A lone tryptophan sits amid a helical stretch near the start of bacterial 30S ribosomal protein S20, flanked by leucines, isoleucines and a few polar side chains. This surface is the target for a three-helix minibinder of 77 residues.

Target sequence: MNADIKKAAGALKTIWSYSQIFTFNTLRRALILGRYTLICGQQQRLRRAQRRLGGAVLQSLEKGEVNPMLTEAVKDALEKAKAIKAGKDKHYQTINTLREKIRTACASVASGQ

Starting binder: SELEKIEEKYFKKFDKKEEEVLKRIEKSGGKGAEEQIEKFVMGLQKEMARELAESVAKELSPADAAILKKFLLSPFQ

A model of the two together, with the target as the first chain:
């Protein structure tokens, strides 16, 4: 291979590899920030759902219920709170996956992978 | 995941087209090599950026997707 062509091939691979890592890690960081924004909104919804659950339990006890957890009002409030919390937890799982991919991509730079 | 599939797709595209670019540089005797390399890499990155923007838009609110699309495509405008 001509020395000029070998230098051109090296430059191509280097520029491409740097561009790919920069682009995908920038995108992953942007997605992480977007997920934190969603988590903030879900935390507010979760606090409201938890207050509604507390209200439903208190109202059941005032009516003389032996086990508030058997009332439809408490069951409905609990299921709503659990669903919001599960969605929030899923966003944290996605963030952790994205962080791992950023770390792995940085670790592989020297190997050309 | 969709992002990793796009990443792999464009690495394969780069590998396939690399020989064509190097042959053009060899035919020109190395003249304009830096410009040809830059044009090739930027062109392929622009294609990829469009595909990434569409893929990510599915995972974000419309407002967040619009902002991200502008950010991804701004180097090519």
């Amino acid at each position: 291979m001509n020395a000029d062509i070998k230098k051109a091939a090296g430059a191509l691979k280097t520029i491409w590899s740097y561009s790919q890592i920069f682009t995908f890690n920038t995108l992953r960081r942007a997605l992480i920030l977007g997920r934190y924004t969603l988590i903030c909104g879900q935390q507010q919804r979760l606090r409201r759902a938890q207050r509604r659950l507390g209200g439903a339990v208190l109202q059941s006890l005032e009516k003389g219920e032996v086990n508030p957890m058997l009332t439809e009002a408490v069951k409905d409030a609990l299921e709503k709170a659990k669903a919001i919390k599960a969605g929030k937890d899923k966003h944290y799982q996605t963030i952790n996956t994205l962080r791992e991919k950023i770390r792995t991509a940085c670790a592989s730079v020297a190997s050309g992978q | 995941s969709e992002l990793e599939k796009i990443e792999e797709k464009y690495f394969k595209k780069f590998d396939k087209k690399e020989e064509e670019v190097l042959k053009r540089i060899e035919k020109s005797g190395g003249k304009g090599a830096e410009e040809q390399i830059e044009k090739f890499v930027m062109g392929l990155q622009k294609e990829m950026a469009r595909e990434l923007a569409e893929s990510v838009a599915k995972e974000l609110s419309p407002a967040d997707a619009a902002i991200l699309k502008k950010f991804l495509l701004s180097p090519f405008q």

Every structure here is predicted, and every judgment about binding is computed from those models, with nothing measured. Each round mutates the reference, meaning the best design so far, and compares the variant with it.

Round 1 applies E4R+L72R to the starting binder. Binder Glu4 forms salt bridges with target Arg28 and Lys101, while Leu72 rests on target Leu27. The pair is computed to be strongly unfavorable, and the variant has no reliable binding pose. Charge repulsion at position 4 or a charge against the target leucine could be responsible.

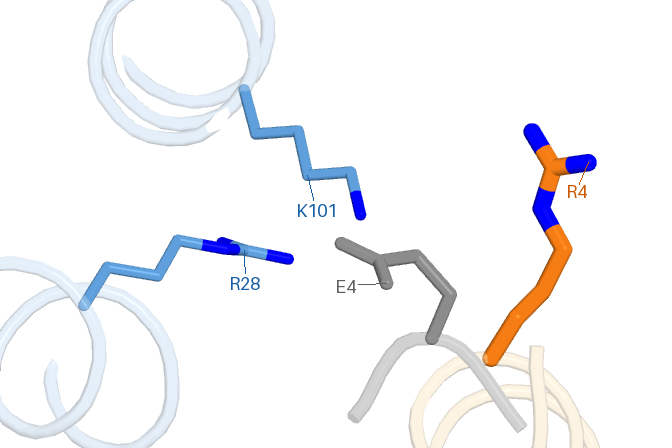
E4R near target Arg28 and Lys101, with the old side chain gray, the new one orange and target residues blue. Here and below, any dashes link polar atoms that lie close in one sampled model; the description keeps to bonds found in a majority of the models.

Round 2, E4Y+F11Y, changes the same glutamate along with Phe11, which lies against target Trp16 and Gln20. The variant is far inferior by the score. It cannot be placed with confidence, so lost salt bridges and an awkward new hydroxyl remain only possible explanations.

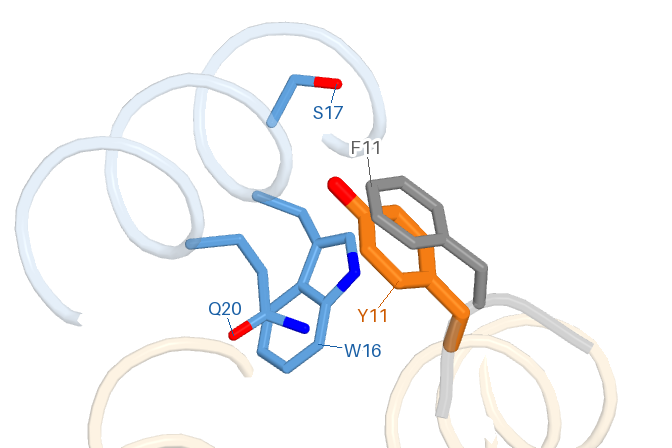
F11Y beside target Trp16, Ser17 and Gln20.

In round 3, E7W+L68Y replaces Glu7, which touches target Phe24 and pairs with Arg28, and Leu68, which meets target Leu27. This is predicted to be severely damaging. No dependable pose emerges, perhaps because two bulky rings are hard to accommodate.

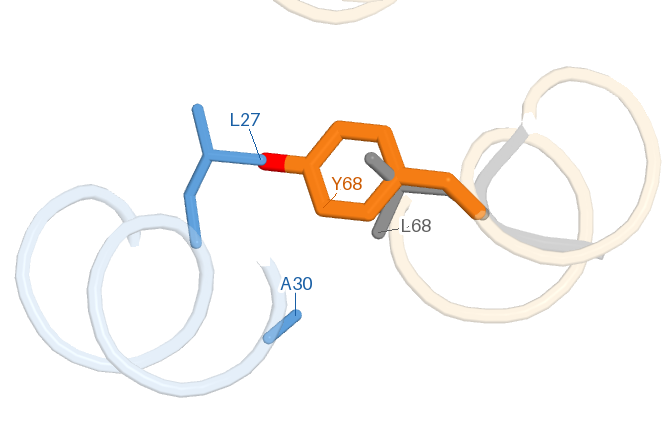
L68Y near target Leu27 and Ala30, with the variant overlaid on the reference pose.

Round 4 tries E7N+F14W, altering Glu7 again and enlarging Phe14, which nestles among target Leu12, Lys13 and Trp16. By the score, the result is much inferior. Its placement is uncertain; the larger indole may crowd this spot, though the glutamate is lost at the same time.

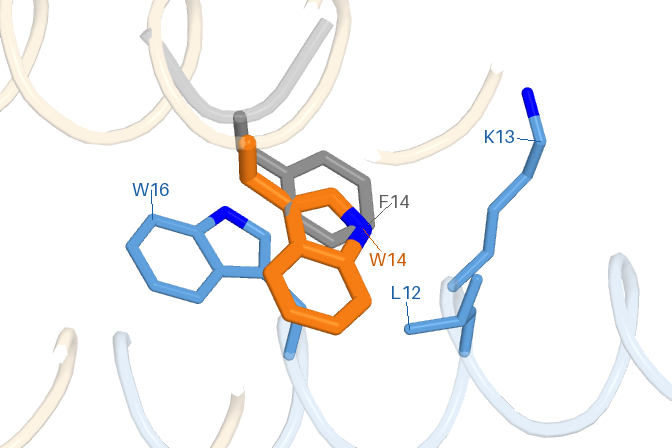
F14W among target Leu12, Lys13 and Trp16.

Round 5 brings E7L+V41N, removing the charge that faces target Arg28 and the second-helix valine that touches target Ile15. The combination is computed to be highly unfavorable. No clear interface forms, and a polar amide facing a hydrophobic patch is one plausible cost.

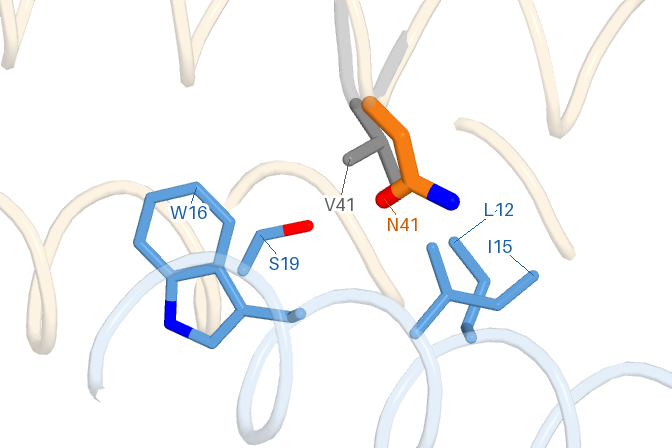
V41N near target Leu12, Ile15, Trp16 and Ser19, with the variant overlaid on the reference pose.

In round 6, L44M+F71V changes Leu44, a neighbor of target Trp16, and Phe71, which leans on target Thr26. The variant is inferior by the score and lacks a trustworthy pose. Both replacements are hydrophobic, which suggests that shape or size matters at one position at least.

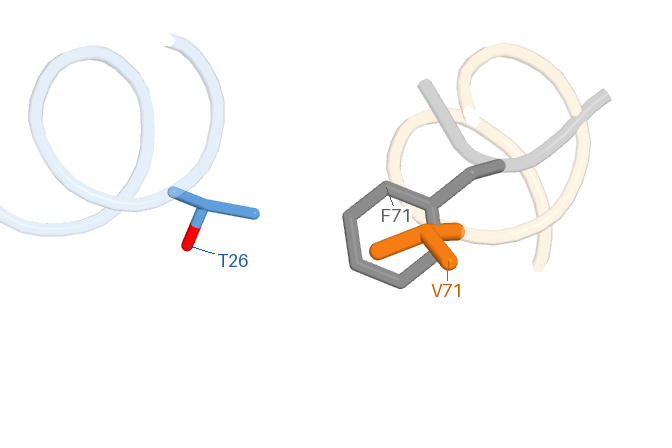
F71V beside target Thr26.

Round 7, E7V+F11S, shortens the side chains that reach target Phe24 and Arg28, and Trp16 and Gln20, respectively. It is predicted to be very damaging. The complex is poorly defined, possibly because neighboring turns of the first helix give up contact surface together.

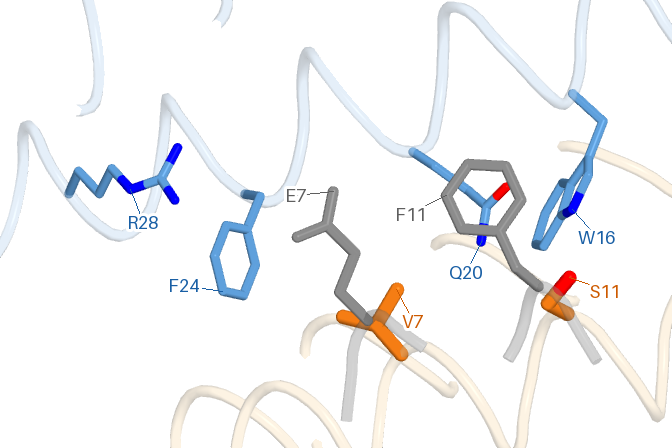
E7V+F11S facing target Trp16, Gln20, Phe24 and Arg28.

Round 8 probes those same contacts with E7L+F11Y. The pairing is far inferior by the score, again without a credible pose. Neither mutation has been tried alone, so their effects cannot be separated.

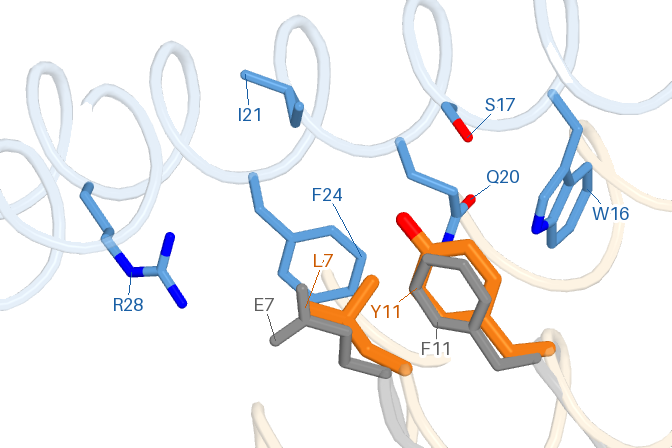
E7L+F11Y overlaid on the reference pose, near target Trp16, Gln20, Phe24 and Arg28.

Round 9 tests E7Q+R50K, neutralizing the partner of target Arg28 and changing binder Arg50, which has no lasting target contact. This is computed to be unfavorable, and the binder's position is uncertain. The salt bridge may matter in this background, or Arg50 may support the binder's own fold. The starting design is still the reference.

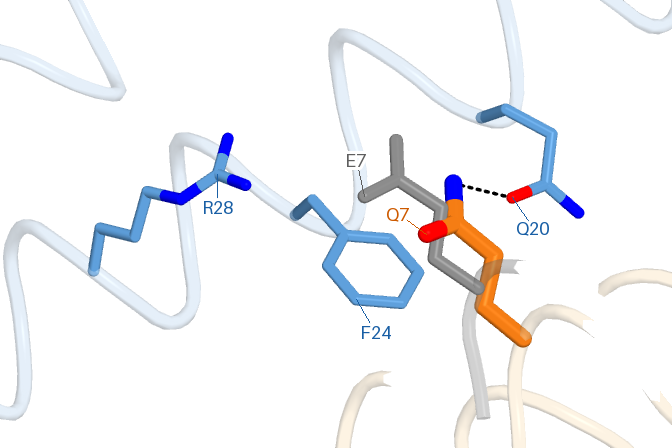
E7Q near target Gln20, Phe24 and Arg28.

Round 10 moves along the first helix with E18L+E26D. Glu18 lies against target Lys13 and forms a salt bridge with it, while Glu26 touches target Ile5. The pair is predicted to be advantageous, and both mutations enter the reference. Leu18 keeps the Lys13 contact without the charge pairing, and Asp26 meets target Met1 and Ile5. Binder Leu22 shifts from target Ala8 and Leu12 toward Met1 and Ile5, and Phe40 loses touch with Leu12. This end of the helix may settle more comfortably, but the round cannot credit either mutation alone.

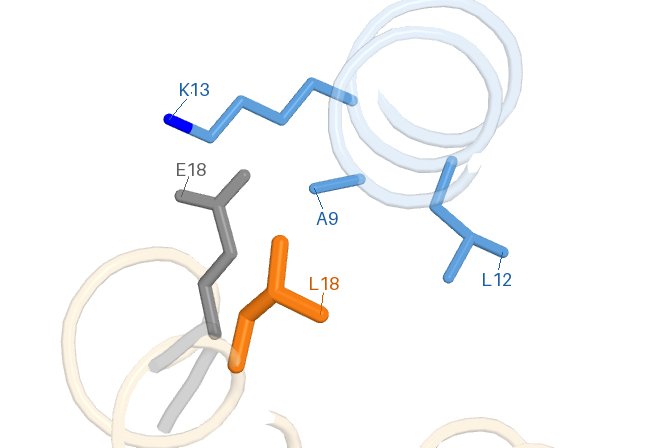
E18L beside target Ala9, Leu12 and Lys13.

Round 11 makes the single mutation F11N, removing a ring that now contacts target Trp16, Ser17 and Gln20. The variant is superior by the score and becomes the reference. Asn11 hydrogen-bonds to Trp16 and Gln20, and binder Gln45 gains a hydrogen bond to target Ser19. Tryptophan has a polar NH as well as a greasy face, so a well-placed amide probably suits this partly polar patch better than a phenyl ring.

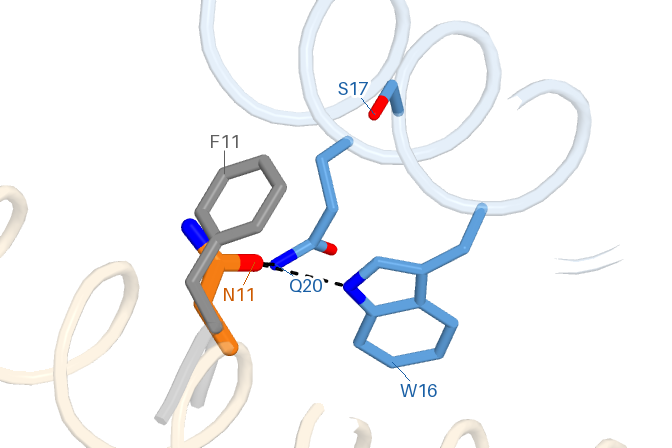
F11N next to target Trp16, Ser17 and Gln20.

In round 12, E4I+D26Q replaces the glutamate bridging target Arg28 and Lys101 and the aspartate on target Ile5. The change is computed to be unfavorable and is dropped. Ile4 still touches Lys101 and Gln26 still touches Ile5, but the salt bridges disappear, as does the bond from Gln45 to target Ser19. These polar losses may explain the decline.

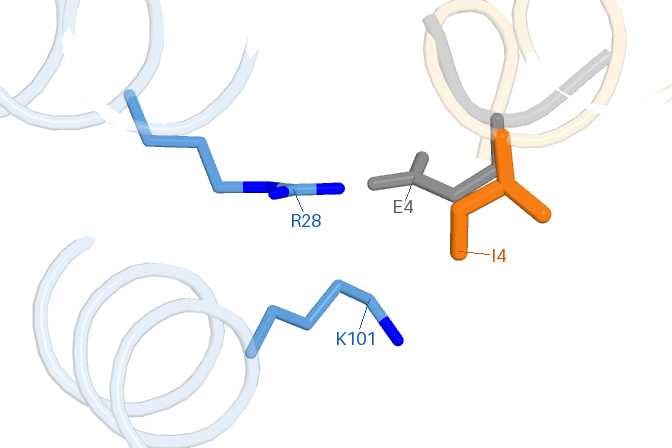
E4I near target Arg28 and Lys101.

Round 13 applies D64E+L72F to the third helix, where Asp64 has no consistent target partner and Leu72 touches target Leu27. Computed to be favorable, the pair is carried forward. Glu64 reaches target Gly34 and Leu38 and forms a salt bridge with Arg35, while Phe72 spreads across target Thr23, Thr26 and Leu27. Elsewhere, binder Tyr10 gains contact with Trp16 and Gln45 bonds to Gln20, although Glu4 loses its bridge to Arg28. Longer reach and broader coverage plausibly anchor the third helix, with each mutation's share unknown.

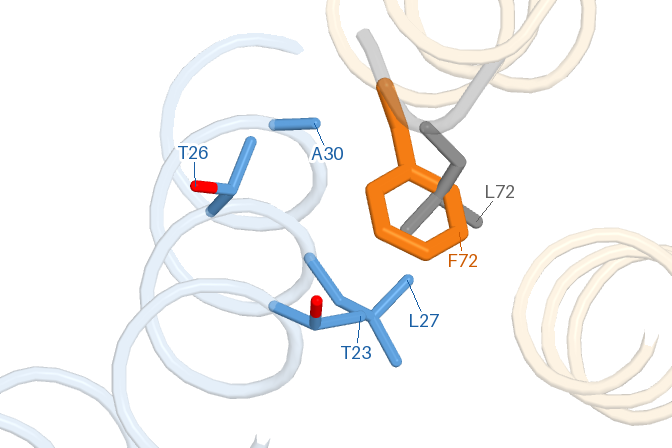
L72F near target Thr23, Thr26, Leu27 and Ala30, with the old binder overlaid on the new pose.

Round 14, E64Q+L68A, neutralizes the partner of target Arg35 and trims Leu68, which only grazes target Leu27, Ala30 and Leu31. It is predicted to be damaging. Gln64 merely brushes target Gly34 and Thr37, and Ala68 makes no stable contact. Glu4 regains its Arg28 bridge, apparently too little to offset a looser third helix.

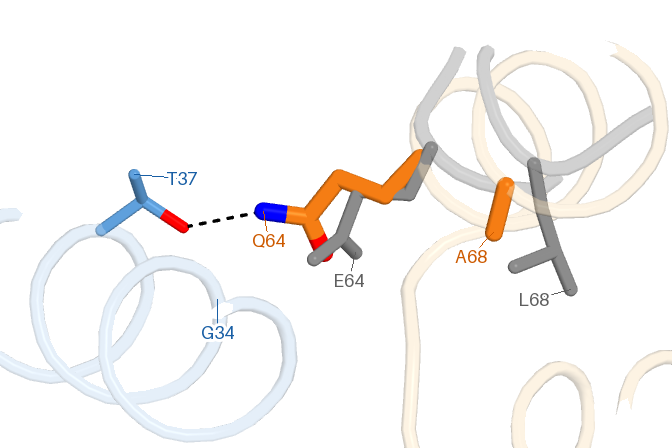
E64Q+L68A near target Gly34 and Thr37, with the old binder overlaid on the new pose.

Round 15 introduces F14Y+I67R. Phe14 sits among target Leu12, Lys13 and Trp16, and Ile67 covers target Leu33, Gly34 and Thr37. By the score, this variant is inferior. Tyr14 retains the ring's contacts and adds a hydrogen bond to the Leu12 backbone, but Arg67 finds no steady partner and Gln45 loses its bond to target Gln20. Lost hydrophobic packing at position 67 is a likely cost, though the tyrosine may contribute.

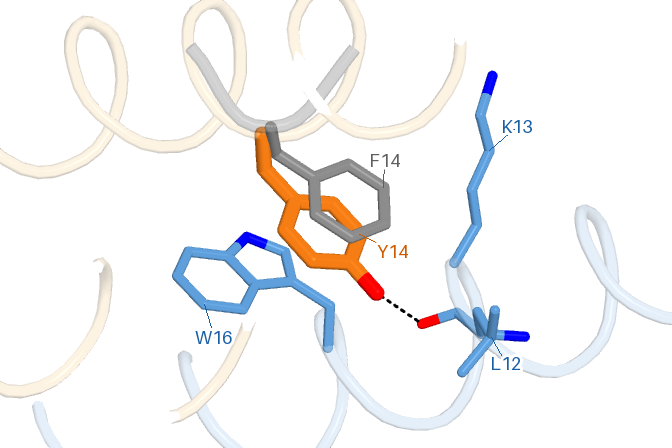
F14Y among target Leu12, Lys13 and Trp16.

Round 16 uses D26E to restore the starting residue beside target Ile5. The mutation is predicted to be tolerated, with essentially no change, and the reference keeps Asp26. Glu26 touches Ile5 just as the shorter acid does. This hints that E18L mattered more in round 10, although the background has since changed.

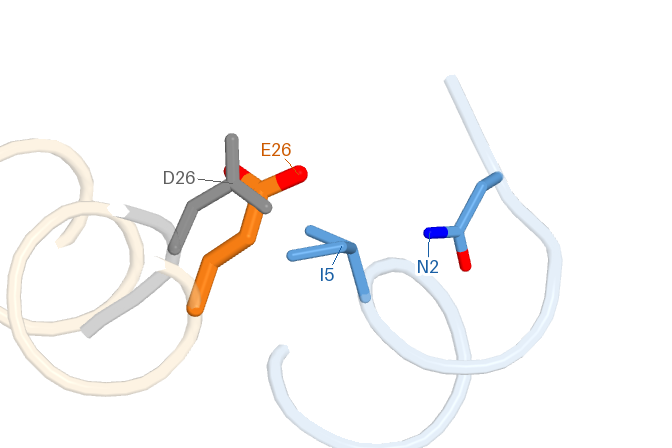
D26E near target Asn2 and Ile5.

In round 17, M48K replaces a second-helix methionine lodged among target Gln20, Thr23 and Phe24. This mutation alone is computed to be strongly unfavorable, leaving no convincing pose. Lysine resembles methionine in length, but burying its charge in the middle of the interface would probably be costly.

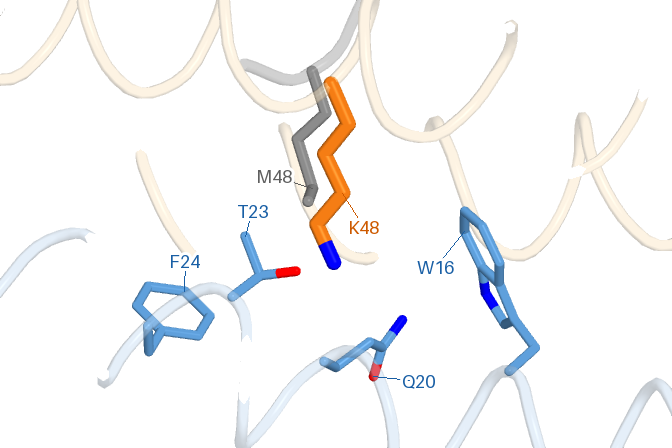
M48K facing target Trp16, Gln20, Thr23 and Phe24.

Round 18 combines E7Q+L18S. Glu7 now contacts only target Phe24, and Leu18 lies on target Leu12 and Lys13. The variant is about level by the score, so the reference stands. Gln7 keeps the Phe24 contact, while Ser18 just skims Leu12. With no salt bridge left to lose, position 7 may not need its charge, and leucine at position 18 appears dispensable here.

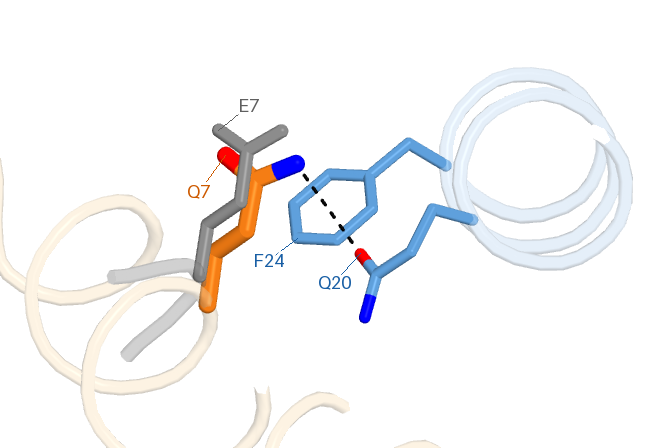
E7Q beside target Gln20 and Phe24.

The best design is the one from round 13. It carries F11N+E18L+E26D+D64E+L72F, has a confidently modelled interface, and is far superior to the start by the score.

Final binder: SELEKIEEKYNKKFDKKLEEVLKRIDKSGGKGAEEQIEKFVMGLQKEMARELAESVAKELSPAEAAILKKFFLSPFQ

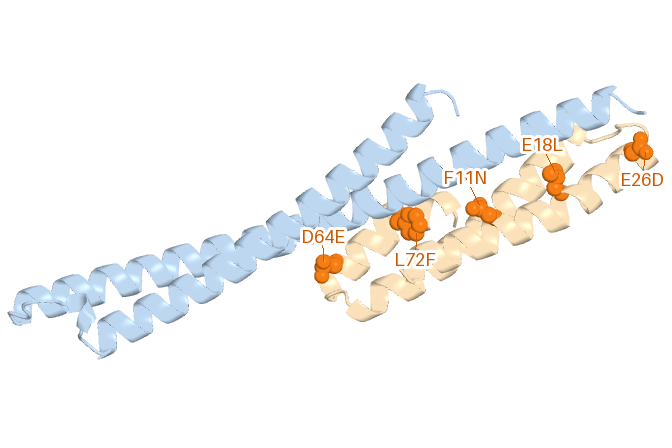
The whole final complex, with the target pale blue, the binder pale orange and side chains that differ from the start as orange spheres.

The predictions favor a long hydrophobic face punctuated by well-placed polar groups. Around target Trp16, that means rings at binder positions 10 and 14, leucine at 44 and a hydrogen-bonding asparagine at 11, with Leu22, Ile37 and Phe40 covering the stretch from target Ile5 to Leu12. In the middle, binder Gln45 bonds to target Gln20 and Thr23, while nonpolar Met48 and Leu52 cover target Phe24. On the third helix, the favored combination is a glutamate at 64 that reaches target Arg35, a hydrophobic residue at 67 and phenylalanines at 71 and 72. Position 26 accepts either acid, and positions 7 and 18 show some latitude in the final background.

The clearest thing the predictions argue against is a positive charge at position 48. On the weaker evidence of paired mutations, they also discourage arginine at 67 or 72, removing the acid at 4 or 64, and enlarging the ring at 14.